Q: The target is TNase-like domain-containing protein, from Mycoplasmopsis pullorum.
Target sequence: MTKKSFFTKLKWLALFATPLALTTLSSACVQKQEQKTKNEEPKQAIYYLRYVFDGDTIAVSPNSPTEKDFIKVRFFGIDTPETKKENKVEALAKYEDHYAQLATLGLKRMLRGSEKVTLEEFGKDKYGRTLAIVYNSKGENLNYEMVKQGLARAYYISTNPKSLFYTNTPTKVKIYNDLMQLQAEAKEKQINIWTKQNIKDVFHAFTELAE
Starting binder, a minibinder: MKKYKAPDLYVDRVGDKYKVVVFLYNDDDDNKLVEFTVPASQKKGKIKVKDDDGKEILELKYTVEPYGPGLIKFTVTYIDDDGKKSKDSSYLDL

Co-folded model of the target and the binder:
Amino acid sequence: MTKKSFFTKLKWLALFATPLALTTLSSACVQKQEQKTKNEEPKQAIYYLRYVFDGDTIAVSPNSPTEKDFIKVRFFGIDTPETKKENKVEALAKYEDHYAQLATLGLKRMLRGSEKVTLEEFGKDKYGRTLAIVYNSKGENLNYEMVKQGLARAYYISTNPKSLFYTNTPTKVKIYNDLMQLQAEAKEKQINIWTKQNIKDVFHAFTELAE
Amino acid sequence: MKKYKAPDLYVDRVGDKYKVVVFLYNDDDDNKLVEFTVPASQKKGKIKVKDDDGKEILELKYTVEPYGPGLIKFTVTYIDDDGKKSKDSSYLDL
């Protein structure tokens, strides 16, 4: 007897019809807010928010807010500066720790009041972290907000075929173009990391696209 | 005795207290998660961590310092058996 149920009956596609907000998450452990008007299975899943490690890494859990294990999530297509560590051999850039702290604070503010987050998942990195676009309970795309606010750079995604981070899929190409536009706007407004004339004063490890 | 690497700090203010979570990593991915709550009125302190048998296995220190208007900087320090310090910090709204 085959267990093939359910999912296939939803017929909803999570297109880019962004919800205004997830207003009715009444039971944290049970409810999935479905944002659908189409006939395809959603590629997104809802998780309990557990911890914010830094401006581009969080912990989530699928079944309860208190279960033992959690999943590390790496924000897809963005990069935040690194915090100062006492046992780190390599010196950080002049402003790196400061902007790393602001990025973490900014992400916490964007997640304030969100018991759950929605992930649009793009697989795992070599460290086993889930690569995702992260939406808060209001439906805001936080990868985009981090770049829009000048708290993160667009990084680890490219439409250059010679890049280690090359993509040509329509979904990821759109994400790339959106991130590059948001970054250009943040640069023009000279906000946060873009108040510095030289980005190398914020990121000590600057990896060009040849990686 | 296990040696842990630099801590990863998560902290939030809840009412008149700080709720603090500290991740301590080791080389075998046998990590330690430490949770504690302290009064926000106390700007420093020590947290003794015990195993299941009640034996003290490590100690953490914390400080809370002003950081510009409307912010504080919360710092946790881990000191290993050799006296080597490692830290992590996080900004919070007041």
Every structure and every verdict on binding here is a computed prediction, not a laboratory measurement. Trial 1 makes the substitution D93F in the binder's final strand. Tell me whether it affects how the binder binds the target.

A: It seems to: predicted binding weakens sharply. In the starting design, the binder's Asp93 forms salt bridges with the target's Arg109 and Arg112. With Phe93, the model no longer settles on a dependable arrangement of the two chains. A likely reason is charge: phenylalanine has none to offer two arginines. The starting design remains the best design so far.

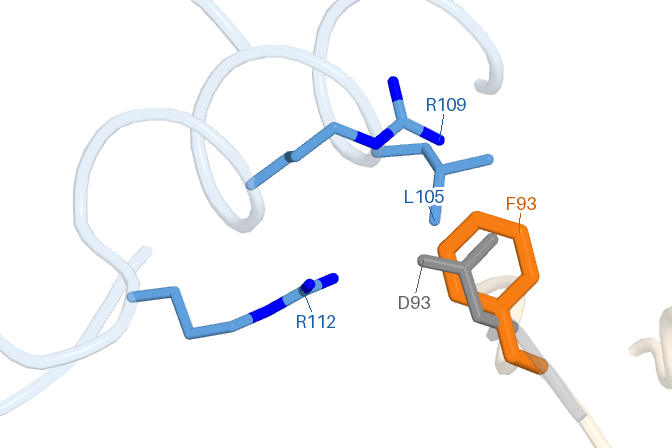
Close-up of D93F, with the old side chain in gray, the new one in orange and the target's Leu105, Arg109 and Arg112 in blue. In every panel, a dashed line is a polar contact in that particular model; the discussion ignores those that don't recur across predictions.

Q: Trial 2 pairs A6I, in a loop near the binder's start, with L92V in the final strand. A basic question: what do they do together to affinity for the target?

A: They raise it, by prediction, and plainly. The contacts do not say why. Ala6 only grazes the target's Lys85 and Asn87, and Ile6 holds no steady contact. Leu92 lies lightly against the target's Leu105 and Lys108, and Val92 keeps only a light touch on Lys108. Elsewhere, the backbone of the binder's Tyr91 gains a hydrogen bond to Lys108, while the binder's Asp8 loses its salt bridge with the target's Lys85. The two substitutions came together, so neither can take the credit. Both are carried forward in the new best design so far.

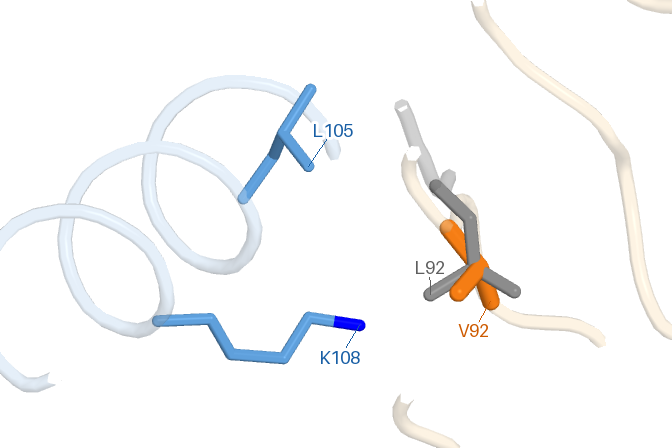
Close-up of L92V, with the target's Leu105 and Lys108.

Q: Trial 3 makes K85Q and Y91N, both in the binder's final strand. Do they favour binding or disfavour it?

A: They disfavour it, and the predicted loss is large. The binder's Lys85 has only a slight contact with the target's Glu86. Tyr91 does more: its side chain rests against the target's Gln101, and its backbone hydrogen-bonds to Lys108. With both changes, the predicted complex loses its definition. Asparagine is smaller and more polar than tyrosine, which may cost useful packing, but the trial cannot separate the two substitutions. Neither is kept.

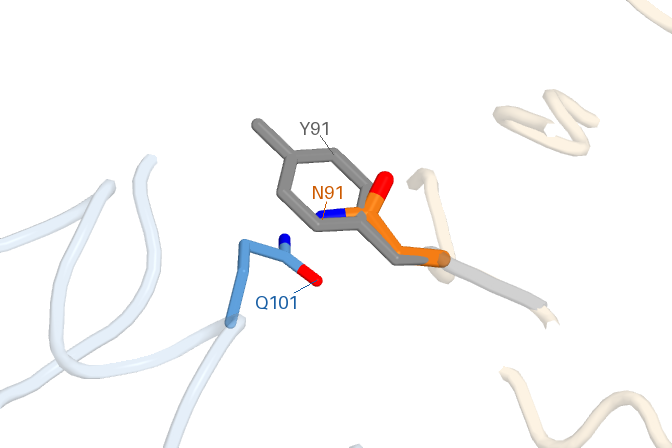
Close-up of Y91N, laid onto the earlier design's pose, with the target's Gln101.

Q: Trial 4 makes Y10H in the binder's first strand. Is the effect on affinity positive, negative or null?

A: Negative, according to the prediction, and plainly so. Tyr10 packs against the target's Tyr51 and Val52. His10 still packs on Tyr51, and its side chain gains a hydrogen bond to the backbone of Val52, but the packing there is gone. Two contacts elsewhere also disappear: Asp88 against the target's Lys85, and the Tyr91 backbone hydrogen bond to Lys108. Histidine's smaller ring may cover less of this surface. The best design so far keeps Tyr10.

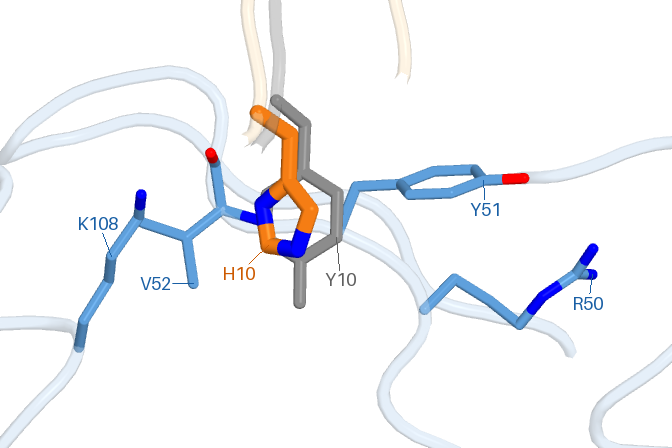
Close-up of Y10H, with the target's Arg50, Tyr51, Val52 and Lys108.

Q: Trial 5 combines V11F, in the first strand, with K85I in the final strand. Would this variant hurt the binder's grip on the target?

A: Yes, the model expects much weaker binding. The backbone of residue 11 keeps its hydrogen bond to the target's Lys108, and residue 85 merely trades a slight touch on Glu86 for one on Asn87. However, the whole pose shifts, and two hydrogen bonds vanish: one from the backbone of Pro7 to the target's Lys85, the other from Ser90 to Lys108. Phenylalanine is much bulkier than valine, which may disturb the fit, though the blame cannot be divided between the two changes. Both are dropped.

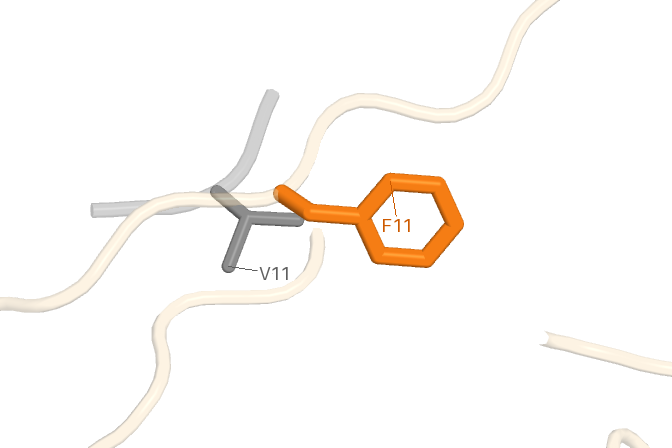
Close-up of V11F, with the old binder laid onto the new pose and no target residue close enough to be drawn.

Q: Suppose D93W were introduced into the best design so far, as trial 6. What would happen to its binding?

A: It would probably weaken a great deal, by prediction. Asp93 again starts with salt bridges to the target's Arg109 and Arg112, and again the model finds no arrangement it can trust once they are replaced. Tryptophan, like phenylalanine, brings a large ring but no negative charge. Asp93 stays.

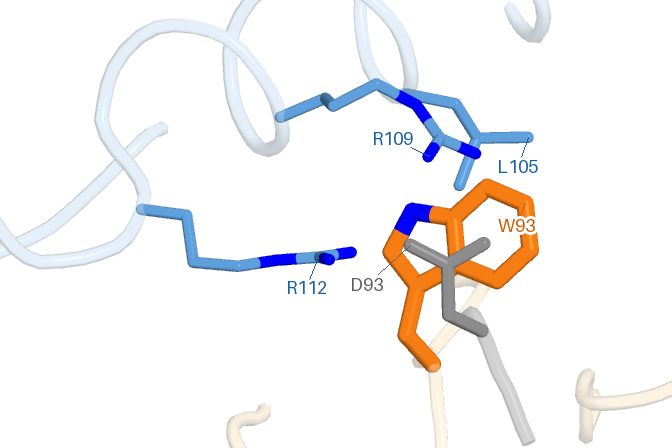
Close-up of D93W, with the target's Leu105, Arg109 and Arg112.

Q: Trial 7 makes D12V in the first strand and Y91L in the final strand. Tell me whether the pair affects how the binder binds the target.

A: It appears to: predicted binding improves plainly. The gain comes despite a loss, since Asp12 has a salt bridge with the target's Arg112 and Val12 has no steady contact. Leu91 keeps the packing on Gln101 and the backbone hydrogen bond to Lys108, and adds packing on Leu105. Tyr10 now packs on Lys108 too, while the Ser89 backbone loses its hydrogen bond to Gln101. A greasy leucine beside the target's Leu105 is a plausible help, but the trial does not isolate it. Both substitutions join the best design so far.

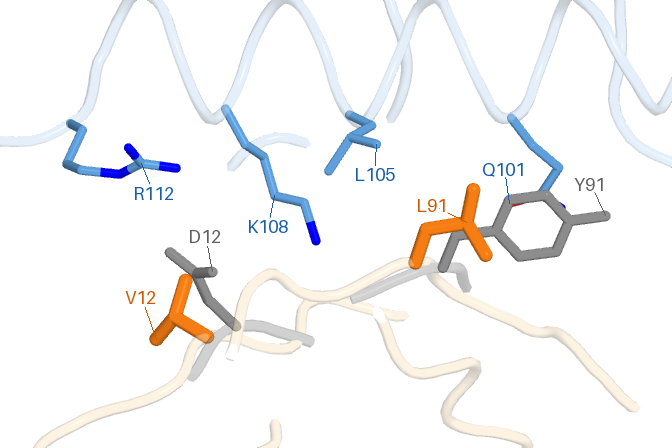
Close-up of Y91L and D12V, with the target's Gln101, Leu105, Lys108 and Arg112.

Q: Trial 8 makes K3P, in the loop at the binder's start. What does it do to affinity for the target?

A: It leaves it about where it was, the prediction says. Neither Lys3 nor Pro3 holds a steady contact with the target, so there is little to lose, even though the modelled pose shifts. The substitution is not carried forward.

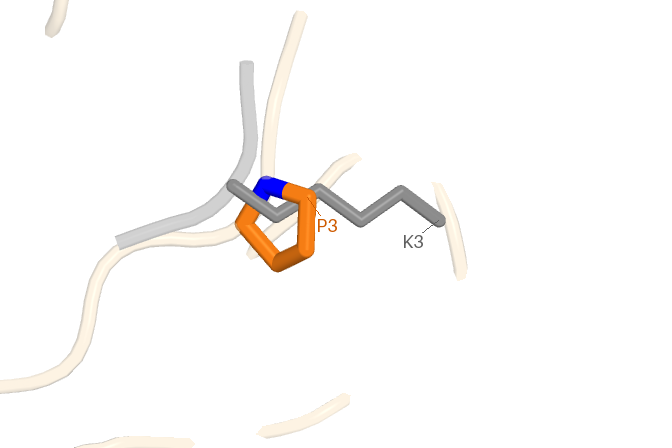
Close-up of K3P, with the old binder laid onto the new pose and no target residue close enough to be drawn.

Q: Trial 9 makes K85E in the final strand, reversing the charge. Does it favour binding or disfavour it?

A: Neither, it seems, in the prediction. The binder's Lys85 only grazes the target's Glu86 and Asn87, and Glu85 only grazes Glu86. A negative side chain near another might be expected to repel, but so slight a contact probably carries little weight. The pose shifts, and Lys85 is retained.

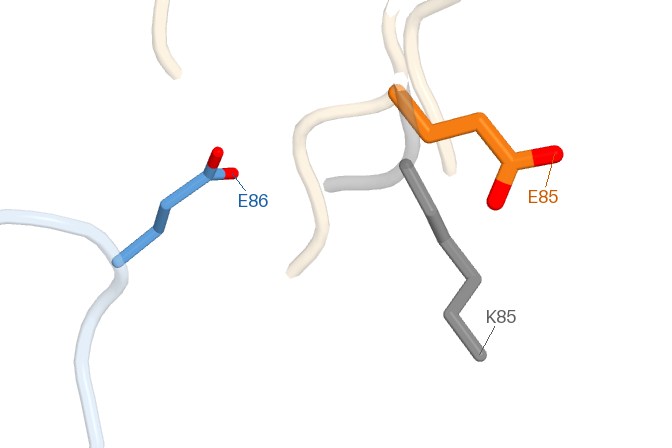
Close-up of K85E, with the target's Glu86.

Q: Trial 10 makes Y67F, in the fifth strand, and L91V in the final one. Is their effect on affinity positive, negative or null?

A: Null, or close to it, as predicted. Phe67 packs on the target's His98, which Tyr67 only brushes. Val91 keeps the packing on Gln101 and the backbone bond to Lys108, and adds a backbone hydrogen bond to Gln101, but gives up Leu105. The pose shifts, and other contacts come and go: the binder's Lys73 gains a salt bridge with Asp97, while Tyr10 loses its packing on Lys108. Gains and losses may offset each other. Tyr67 and Leu91 stay.

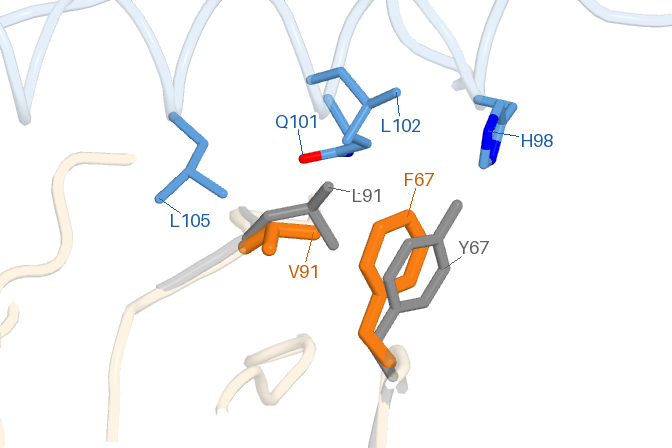
Close-up of L91V and Y67F, with the old binder laid onto the new pose and the target's His98, Gln101, Leu102 and Leu105.

Q: Trial 11 makes S90Q in the final strand. Would this variant hurt the binder's grip on the target?

A: No, the model expects a plainly better grip. Ser90 has a hydrogen bond to the target's Lys108. Gln90 keeps that bond, adds side-chain hydrogen bonds to the backbone of Val52 and Phe53, and packs on Thr104. Glutamine's longer polar side chain probably allows this wider reach. The pose also shifts, with Tyr67 now bonding to and packing on His98, and the binder's Lys73 pairing with Asp97. This substitution was made alone, so the predicted gain belongs to it. Gln90 enters the best design so far.

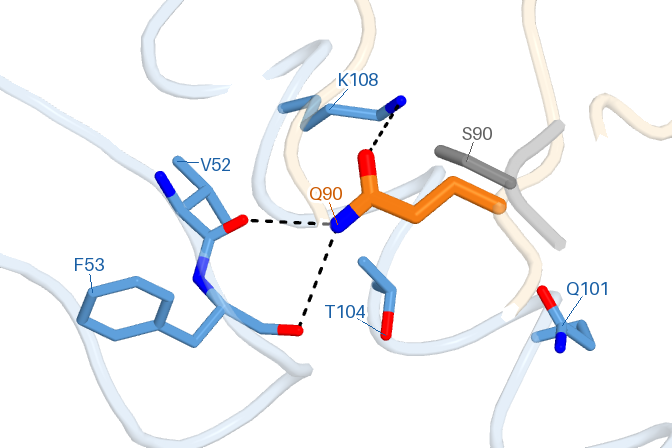
Close-up of S90Q, with the target's Val52, Phe53, Gln101, Thr104 and Lys108.

Q: Suppose Y10H, seen before in an earlier background, were introduced together with K87S in the final strand, as trial 12. What would happen to binding?

A: Probably little change, by prediction. His10 keeps the packing on Tyr51 and Val52 and gains a side-chain hydrogen bond to the backbone of Val52, but loses Lys108. Lys87 packs on the target's Glu86, whereas Ser87 hydrogen-bonds to that residue's backbone. Here histidine retains its packing on Val52, unlike in trial 4, which may be why it is better tolerated. Neither change is adopted.

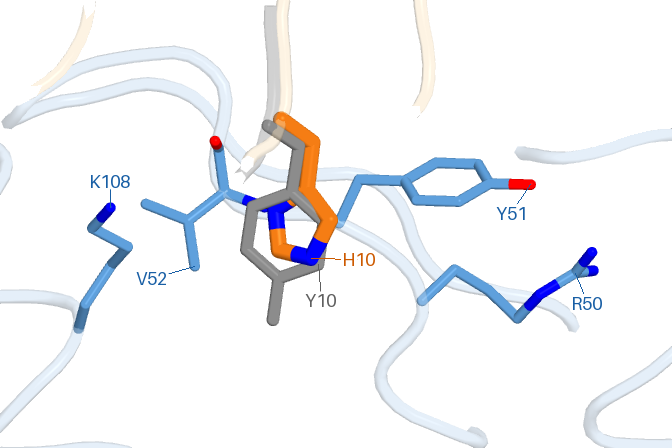
Close-up of Y10H, with the target's Arg50, Tyr51, Val52 and Lys108.

Q: Trial 13 makes N26A, in a binder loop. Tell me whether it affects how the binder binds the target.

A: It doesn't appear to, in the prediction. Neither Asn26 nor Ala26 has a steady contact with the target, so the side chain probably matters little to the interface, though the pose shifts. Asn26 stays.

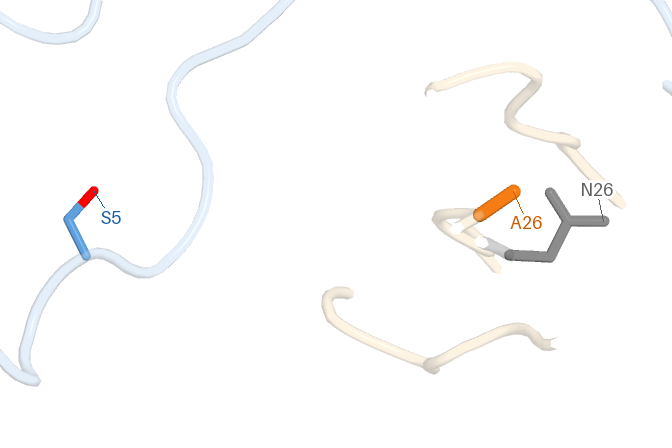
Close-up of N26A, with the target's Ser5.

Q: Trial 14 makes K85E and D88A, both in the final strand. What do they do to affinity for the target?

A: They leave it much the same, as modelled. Asp88 packs on the target's Lys85 and forms a salt bridge with it, and Ala88 has no steady contact. The binder's own residue 85 goes on merely grazing Glu86. That salt bridge may therefore contribute little, although a second change was present and the pose shifts. The best design so far is unchanged.

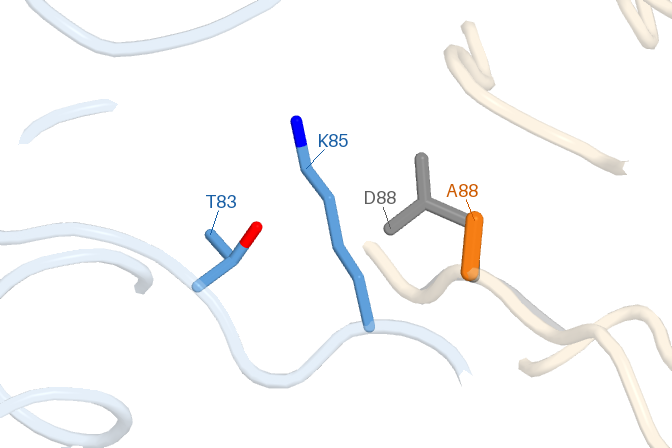
Close-up of D88A, with the target's Thr83 and Lys85.

Q: Trial 15 makes L91F and D93E in the final strand. Do they favour binding or disfavour it?

A: They disfavour it, with a plain predicted loss. The contact list alone would not suggest so: Phe91 keeps everything Leu91 has and adds packing on Leu102, while Glu93 keeps both arginine salt bridges and adds packing on Leu105 and Arg109. Both new side chains are larger, and the pose shifts, so crowding is possible but unproven. Leu91 and Asp93 stay.

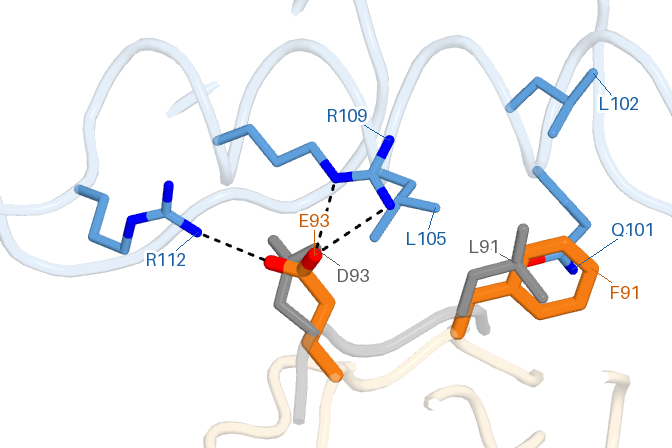
Close-up of L91F and D93E, with the target's Gln101, Leu102, Leu105, Arg109 and Arg112.

Q: Trial 16 makes L33H, in the third strand, and D88S in the final one. Is the effect on affinity positive, negative or null?

A: Null, the prediction suggests. Leu33 lightly touches the target's Tyr51, and His33 touches Tyr51 and Lys68 just as lightly. Ser88, like Ala88 before it, loses the packing and salt bridge with the target's Lys85. Again that contact looks dispensable, with the same caution about paired changes and a shifted pose. Neither is kept.

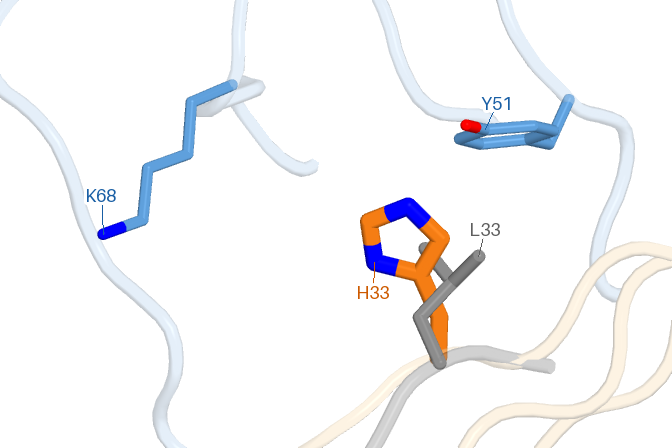
Close-up of L33H, with the target's Tyr51 and Lys68.

Q: Trial 17 makes D8A in the first strand and K85E in the final strand. Would this variant hurt the binder's grip on the target?

A: No, predicted binding should hold steady. Asp8 packs on the target's Phe53 and forms a salt bridge with Lys72. Ala8 loses the charge pairing but keeps the packing, which may be enough here. Glu85 still only brushes Glu86. The best design so far retains Asp8 and Lys85.

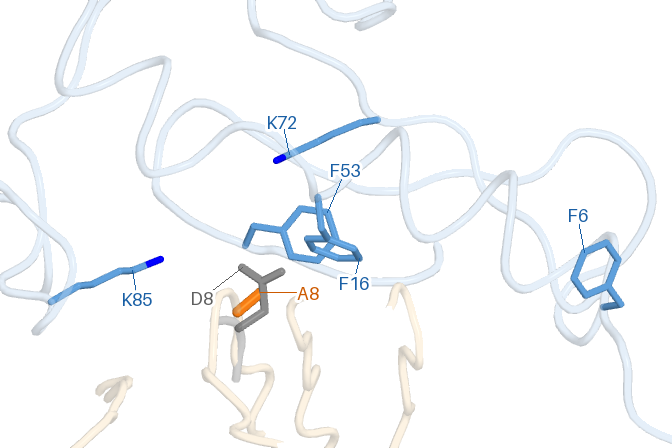
Close-up of D8A, with the target's Phe6, Phe16, Phe53, Lys72 and Lys85.

Q: Suppose K87H and D93Y, both in the final strand, were introduced as trial 18. What would happen to binding?

A: It would likely weaken severely, by prediction. His87 loses the packing on the target's Glu86, and Tyr93 loses the salt bridges to Arg109 and Arg112. The pose shifts, and packing by Tyr10 on Lys108, Tyr67 on His98 and Asp88 on the target's Lys85 is lost as well. Tyrosine, another uncharged ring, fits the pattern at position 93, but K87H may share the blame. Both are rejected.

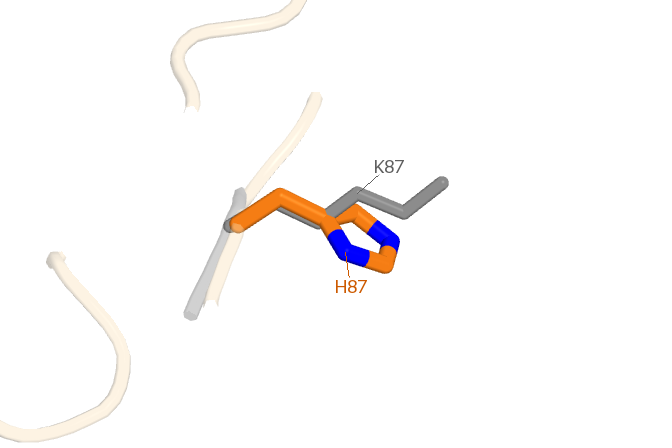
Close-up of K87H, with the old binder laid onto the new pose and no target residue close enough to be drawn.

Q: Which design is the overall best, and what does it carry?

A: It is the design from trial 11, with A6I, D12V, S90Q, Y91L and L92V. Its binding is predicted to be far better than the starting design's, and its modelled interface is confident.
Final binder: MKKYKIPDLYVVRVGDKYKVVVFLYNDDDDNKLVEFTVPASQKKGKIKVKDDDGKEILELKYTVEPYGPGLIKFTVTYIDDDGKKSKDSQLVDL

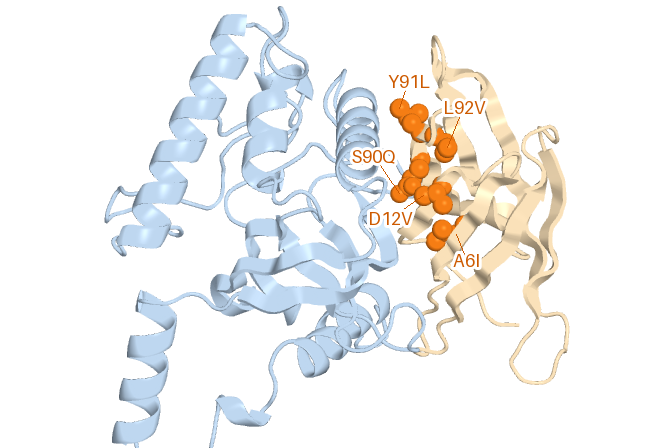
The whole final complex, with the target in pale blue, the binder in pale orange and the side chains that differ from the start as orange spheres.

Q: What does this target want from a binder?

A: The predictions favor a final strand with a different job at each position. Position 93 wants a negative charge facing the target's Arg109 and Arg112. Aspartate is the safest choice; phenylalanine and tryptophan each fail alone, tyrosine fails in company, and glutamate is doubtful because it was tried only beside L91F. Position 90 wants a long polar side chain such as glutamine, which reaches the backbone of Val52 and Phe53; this is the clearest single gain. Position 91 seems to suit a mid-sized greasy residue near Gln101 and Leu105. Leucine is favored, valine looks tolerable, and asparagine and phenylalanine are best avoided, though every test there was paired.

On the first strand, Tyr10 packs on Tyr51, Val52 and Lys108, and it is the safer choice, since histidine costs predicted binding in one background but not in another. V11F is a risk, though it was never tested alone. Val21 and Phe23 also pack on Tyr51 in the model, but remain untested.

Not every contact earns its place. Salt bridges from positions 8, 12 and 88 could be lost without a predicted penalty, each time alongside another change. The binder's Lys85 tolerates glutamate, and Lys3 and Asn26 look free to vary. What the predictions favor, then, is keeping the charge that faces the two arginines, matching greasy side chains to greasy surface, and judging a contact by what happens when it is removed.